The target is the substrate-binding subunit of an HI0074 family nucleotidyltransferase from Anaerovibrio slackiae, or possibly one domain of it.

Target sequence: MRDSFVLSGTSAKFSITFDLAWKVMKDILVQHYAIIDFVAGSPREVLRAAFRAKLIDDEIWMEMLKVRNQLAHDYDGQIVEKYCEDIVKVYIGRLEDFREVAEAVLADAAQDDFGSVK

The binder, a 74-residue minibinder, starts as: MSLSDVLRRIMRRARKRLKKIHILVQLIEAEEGGHGDDGTDDEEFLSPLRRLLRLDELEDAEDEELLRRLRRQQ

The two are predicted to dock like this:
Amino acid sequence: MRDSFVLSGTSAKFSITFDLAWKVMKDILVQHYAIIDFVAGSPREVLRAAFRAKLIDDEIWMEMLKVRNQLAHDYDGQIVEKYCEDIVKVYIGRLEDFREVAEAVLADAAQDDFGSVK
Amino acid sequence: MSLSDVLRRIMRRARKRLKKIHILVQLIEAEEGGHGDDGTDDEEFLSPLRRLLRLDELEDAEDEELLRRLRRQQ
């Protein structure tokens, strides 16, 4: 049987990381695309908007949202163990990929902050 | 506060969020290699971070309201 403390730590870190990621998507959509009307909305609506804007292009984000929500309520050891395996093997790489994309987008915004672009 | 001021504040917050993402990704990757053993230490790190994220949510709501007002003035 897997150590429940190890699984809890991984799932908690993933949930926080995922939450930070969709909030960064919201920040970018507000600044770069002038999309304000949904900003009080759900992570699902932010992901849909990010997908439409080509900020993300992989349906795995909806899968991660489902996993994140289930981790908040589901304590079945076998399911949590499978989710943590998916987190480590698949999801964390996608979160890092997004971080790199978002950093590039924000680097362009930082140039606007310094007034060096147009 | 102008629209550009609010947008700059939002972008600074977004950059701080990306730094936290980077740290968390590294921590999860380290767990894969070493297979962490210490949920107690995790909670000491995660509890303050969760509190900061809740404060971020309040700031998000304030910024959203300010943006809506400034947009109406256009």
């Amino acid at each position: 049987m897997r150590d429940s403390f190890v699984l809890s730590g991984t799932s908690a870190k993933f949930s926080i990381t995922f939450d930070l990621a969709w909030k960064v998507m919201k920040d970018i959509l507000v600044q770069h695309y002038a999309i304000i009307d949904f900003v009080a909305g759900s992570p699902r609506e932010v992901l849909r908007a990010a997908f439409r804007a080509k900020l993300i292009d992989d349906e795995i984000w909806m899968e991660m949202l489902k996993v994140r929500n289930q981790l908040a309520h589901d304590y079945d050891g076998q399911i949590v163990e499978k989710y943590c395996e998916d987190i480590v093997k698949v999801y964390i790489g996608r979160l890092e990929d997004f971080r790199e994309v978002a950093e590039a987008v924000l680097a362009d915004a930082a140039q606007d902050d310094f007034g060096s672009v147009k | 506060m102008s629209l550009s001021d609010v947008l700059r504040r939002i972008m600074r917050r977004a950059r701080k969020r990306l730094k936290k993402i980077h740290i968390l990704v590294q921590l999860i990757e380290a767990e894969e290699g070493g297979h962490g053993d210490d949920g107690t230490d995790d909670e000491e790190f995660l509890s303050p971070l969760r509190r900061l994220l809740r404060l971020d949510e309040l700031e998000d709501a304030e910024d959203e309201e300010l943006l809506r007002r400034l947009r109406r003035q256009q």

The site is mostly helical, combining nonpolar target residues such as I16, L20, V24 and I92 with charged ones such as K13, K23, D27 and R99. The binder meets it with two helices. All structures here are computed, and each outcome comes from comparing predicted interfaces, with nothing measured. Each step mutates the current lead, initially the starting design, and is judged against it.

## Step 1

What do R13Y, L18F, L49E and L53I do to the starting design?

The variant scores far below it, and the model cannot place it reliably on the target. In the start, binder L18 rests against target V24, R99, A102 and E103, and binder L49 against target I16. A bulky ring at the first spot or a charge at the second may fit poorly, but there are no dependable new contacts to check.

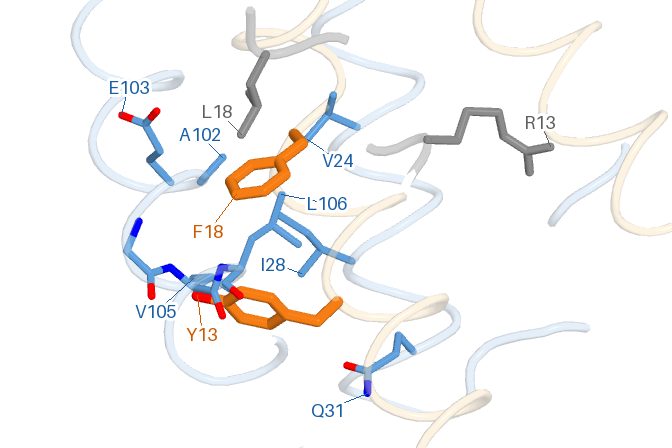
L18F and R13Y laid onto the starting pose near target V24, Q31, A102 and E103, with old side chains gray, new ones orange and target residues blue. Each close-up shows one of several predicted models, with close polar atoms joined by dashes; the discussion ignores those that don't recur across predictions.

## Step 2

How does the design fare with R8G, M11R and P48E?

It is predicted to bind more tightly and becomes the current lead. In the first helix, binder M11 lay against target D27 and Q31. The longer arginine keeps Q31, reaches A110 and donates a hydrogen bond to the backbone of target L106. Positions 8 and 48 make no lasting contact, though replacing a proline could steady the second helix, so the credit cannot be assigned.

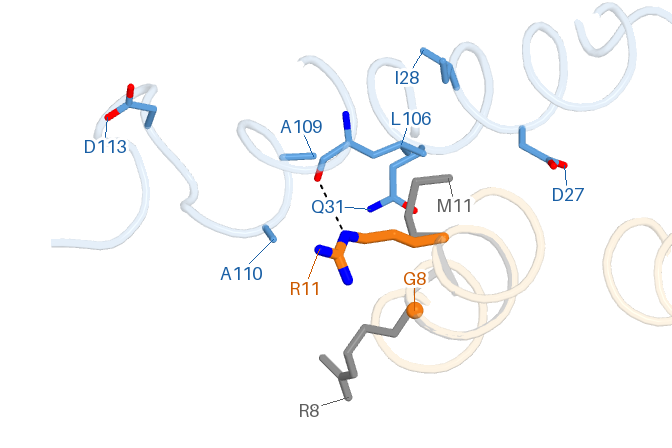
M11R and R8G with target D27, Q31, L106 and A110.

## Step 3

What follows from L7W, R11Q, L46W and L49V?

Together they are predicted to be very damaging. The glutamine at 11 loses target A110 and the backbone bond to L106, the tryptophan at 7 loses target V30, and the shorter valine at 49 slips off target I16. Binder W46 does settle against target A12, K13 and I16, but the salt bridge from binder D42 to K13 disappears.

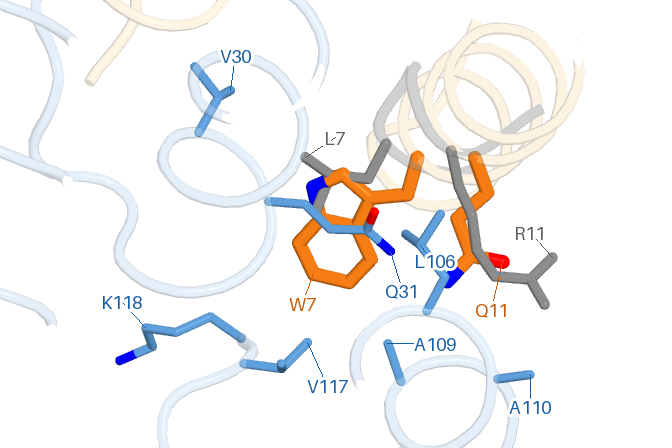
L7W and R11Q with target V30, Q31, L106 and A110.

## Step 4

Where do L7A, L24I and E64Y leave the design?

They leave it scoring below the current lead. Binder L24 spans target K13, I16 and T17, whereas isoleucine, branched nearer the backbone, misses T17. The alanine at 7 keeps target Q31 but loses V30. The tyrosine at 64 trades a salt bridge with target K26 for packing and a hydrogen bond to target D27. Any of these could contribute.

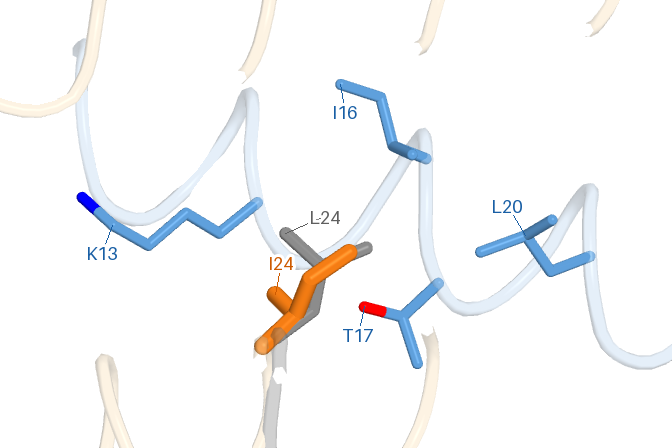
L24I with target K13, I16, T17 and L20.

## Step 5

What is the effect of R17V, I21L, L53K and R71K?

Binding is predicted to be much weaker. Binder R17 does two jobs, laying its stem along target L20, K23 and V24 and pairing its charged tip with D27. Valine keeps only L20 and V24. The lysine at 53 pairs with target D19 but sits near the like charge of target R68, and the lysine at 71 loses the bridge to target D37. The leucine at 21 retains its partners.

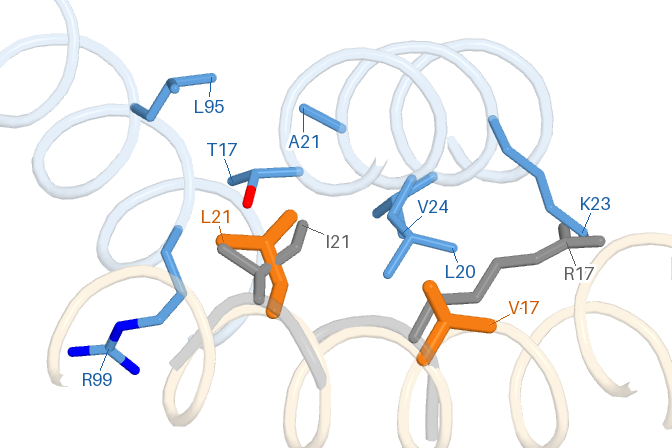
I21L and R17V with target T17, L20, V24 and R99.

## Step 6

How do L27Q, E32V, R50M and R71H compare with the current lead?

This set is expected to hurt. Binder R71 forms a salt bridge with D37 in a target loop, while histidine only grazes the neighboring I36. The other three positions keep their partners, and the glutamine at 27 adds a hydrogen bond to target K13. The lost bridge is the most visible cost, though not a demonstrated cause.

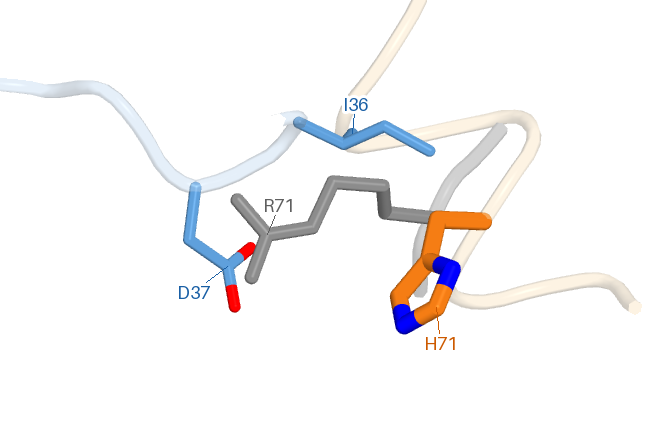
R71H with target I36 and D37.

## Step 7

What happens with R11Y, R15V, L24G and R71S?

The score falls far below that of the current lead. Glycine at 24 removes the side chain that covered target K13, I16 and T17, probably leaving a gap. The three arginines also take their polar links with them: from 11 to the backbone of target L106, from 15 to target E103 and from 71 to target D37.

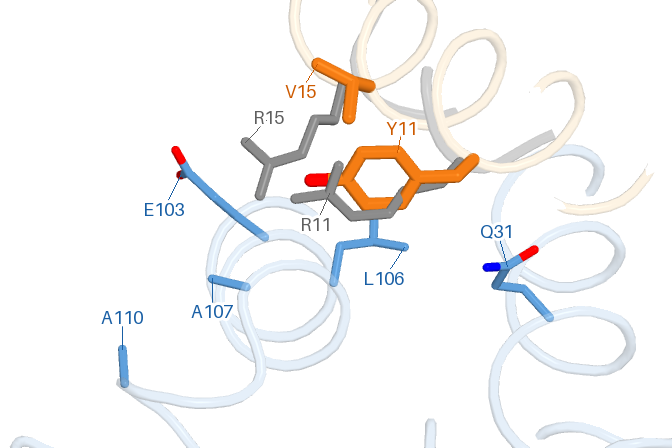
R11Y and R15V with target Q31, E103, L106 and A110.

## Step 8

What comes of L18V, H22D, E32R and L49M?

The variant is predicted to bind more weakly. Valine at 18 still touches target V24 and E103 but falls short of R99 and A102, suggesting that it underfills the space. The aspartate at 22 gains a salt bridge with target R99, yet lies close to the negative target E96. Positions 32 and 49 keep their partners.

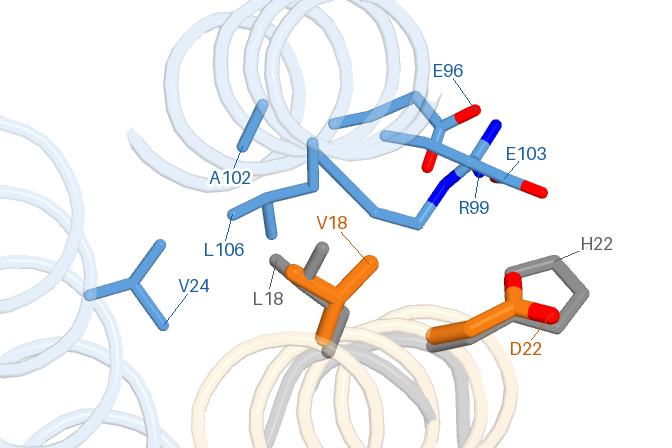
L18V and H22D with target V24, E96, R99 and A102.

## Step 9

How does the design respond to S4P, G39R, L46I and L53D?

These mutations are predicted to be advantageous, and all are carried into a new current lead. In the second helix, isoleucine at 46 sits against target A12, K13 and I16, which leucine only brushed. Aspartate at 53 exchanges contact with target L20 for a salt bridge to K23, while binder K20 now touches that leucine. Arginine at 39 reaches target F5, and proline at 4 has no steady partner. The gain may be shared.

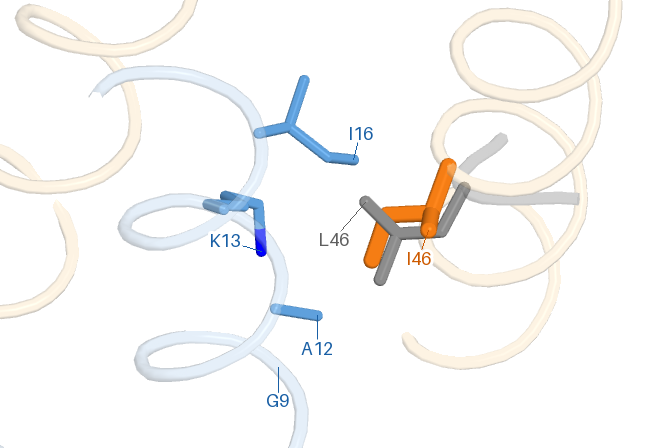
L46I with target G9, A12, K13 and I16.

## Step 10

What do I10M, R12T, L27Y and I46D bring?

They are predicted to be tolerated, with no real gain, so the current lead stays. Aspartate at 46 loses target A12 but forms a salt bridge with K13, and methionine at 10 adds target Q31. Tyrosine at 27 still lies against target K13. Binder R17 loses its bridge to target D27, so gains and losses may cancel.

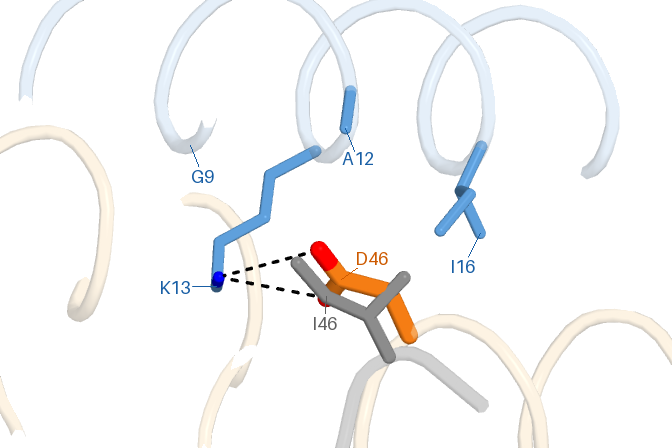
I46D with target G9, A12, K13 and I16.

## Step 11

What is the result of I10Y, R15Y, R17I and R71W?

They are expected to hurt badly. Like valine earlier, isoleucine at 17 keeps target L20 and V24 but loses K23 and D27. The new rings at 10, 15 and 71 touch target V30, L106 and I36 respectively, without rescuing the design. Since step 10 tolerated losing the D27 bridge, arginine's reach may matter as well as its charge.

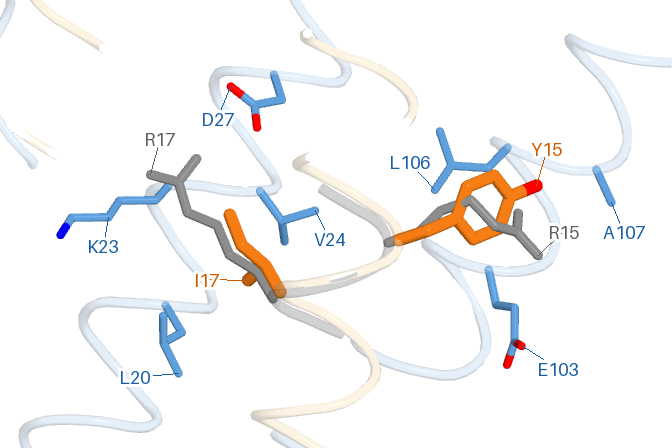
R17I and R15Y with target L20, V24, D27 and L106.

## Step 12

How do L18K, D42L, I46V and D60E turn out?

This variant scores far below the current lead, and no trustworthy binding arrangement emerges. Lysine at 18 would bring a charge toward target V24, A102 and the positive R99, while leucine at 42 cannot keep the salt bridge to target K13. Both are plausible costs, but they remain inferences from the old contacts.

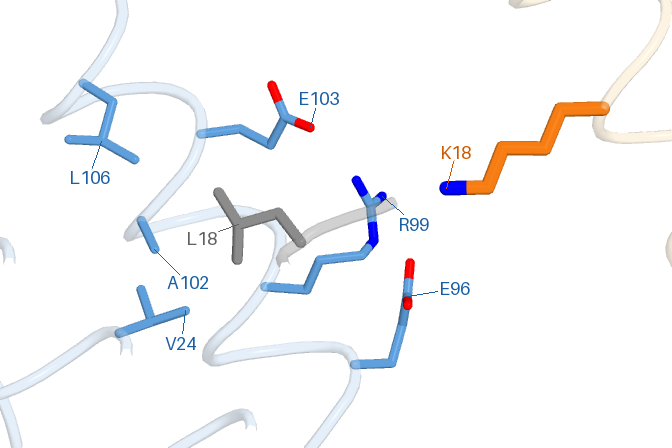
L18K laid onto the earlier pose, with target V24, R99, A102 and E103.

## Step 13

What changes with R39F, E57R and E64D?

Predicted binding weakens greatly. Binder E57 pairs with target K23, and arginine replaces that attraction with a positive charge near both K23 and target R68. This reversal is the likeliest cause, since aspartate at 64 preserves the bridge to target K26 and phenylalanine at 39 merely shifts from target F5 to V6.

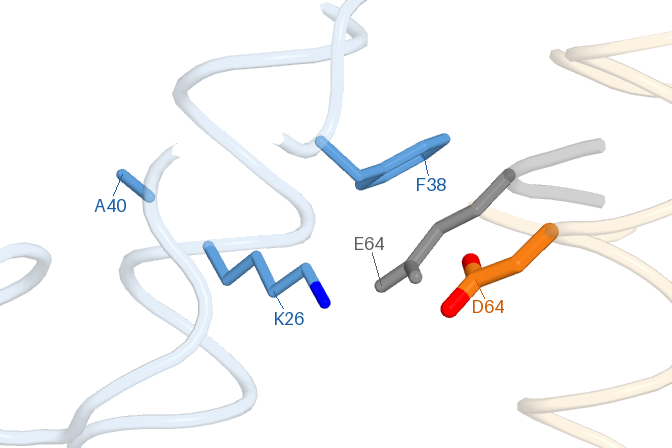
E64D with target K26, F38 and A40.

## Step 14

What difference do G8R, I10V and L27H make?

They make little, as the variant scores about level with the current lead and is not kept. Valine at 10 still touches target D27, histidine at 27 still touches target K13, and position 8 remains without a partner. Binder R11 loses target A110 at no evident cost.

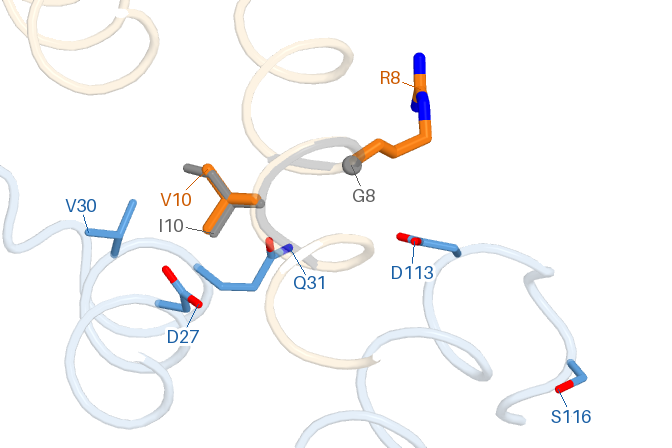
I10V and G8R with target D27, V30 and Q31.

## Step 15

How do D5E, E31Q and G33A affect the design?

Predicted binding is essentially unchanged, and the current lead stands. Binder E31 has a hydrogen bond to target T10 and a salt bridge with K13. Glutamine gives up both but hydrogen-bonds to K13 and touches target V6, which may compensate. Positions 5 and 33 stay clear of the target.

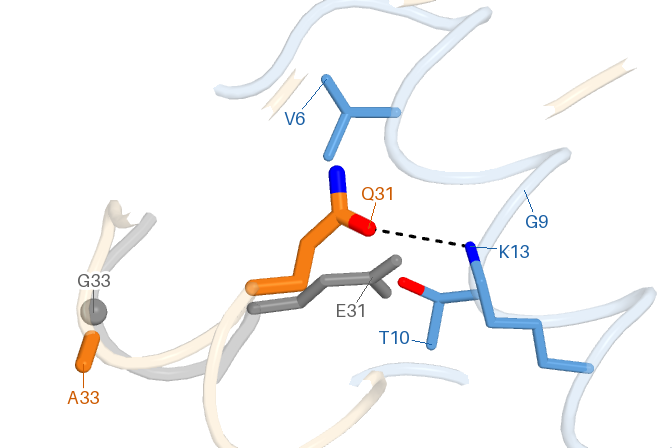
E31Q and G33A with target V6, T10 and K13.

## Step 16

What about E31Q, E65A and R71Y?

These are predicted to be tolerated, without displacing the current lead. Here glutamine at 31 hydrogen-bonds to both target T10 and K13, again suggesting that the charge is dispensable. Tyrosine at 71 touches target I36 just as arginine does in this lead, and position 65 makes no steady contact.

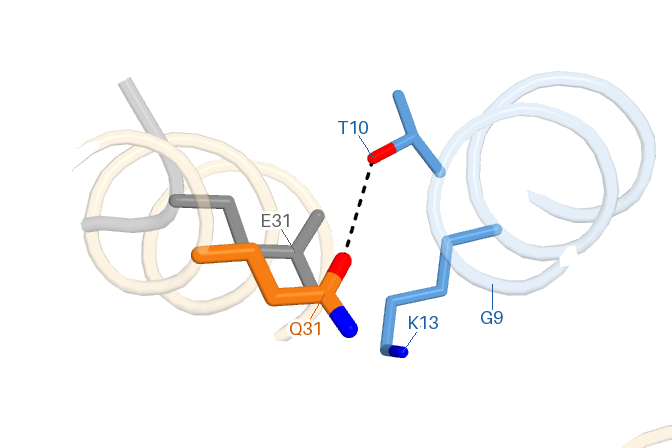
E31Q with target G9, T10 and K13.

## The resulting design

The best design overall comes from step 9. It carries S4P, R8G, M11R, G39R, L46I, P48E and L53D, and scores far above the start, with a confidently predicted interface.

Final sequence: MSLPDVLGRIRRRARKRLKKIHILVQLIEAEEGGHGDDRTDDEEFISELRRLDRLDELEDAEDEELLRRLRRQQ

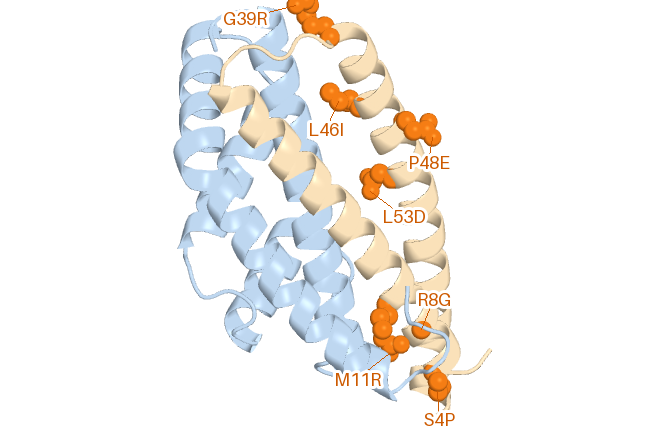
The final complex, with the target pale blue, the binder pale orange and side chains that differ from the start as orange spheres.

## What the target wants

Because mutations came in groups, preferences at single positions are inferred. The predictions favor a nonpolar core on the binder's first helix: L18 against target V24 and A102, I21 against T17, L20 and A21, L24 against I16 and T17, and I28 against F14 and I92. Long arginines flank it, at 17 toward target D27 and at 11 toward A110.

On the second helix, they favor aliphatic I46 and L49 over target I16, and acids facing the target's lysines: binder D42 for K13, D53 and E57 for K23, and E64 for K26. Position 31 accepts glutamate or glutamine, and 10, 27, 46 and 71 allow some variety.

The changes to avoid, on these predictions, are replacing the leucines at 18 or 24, putting a short nonpolar residue at 17, and placing positive charge at 53 or 57, near target K23 and R68.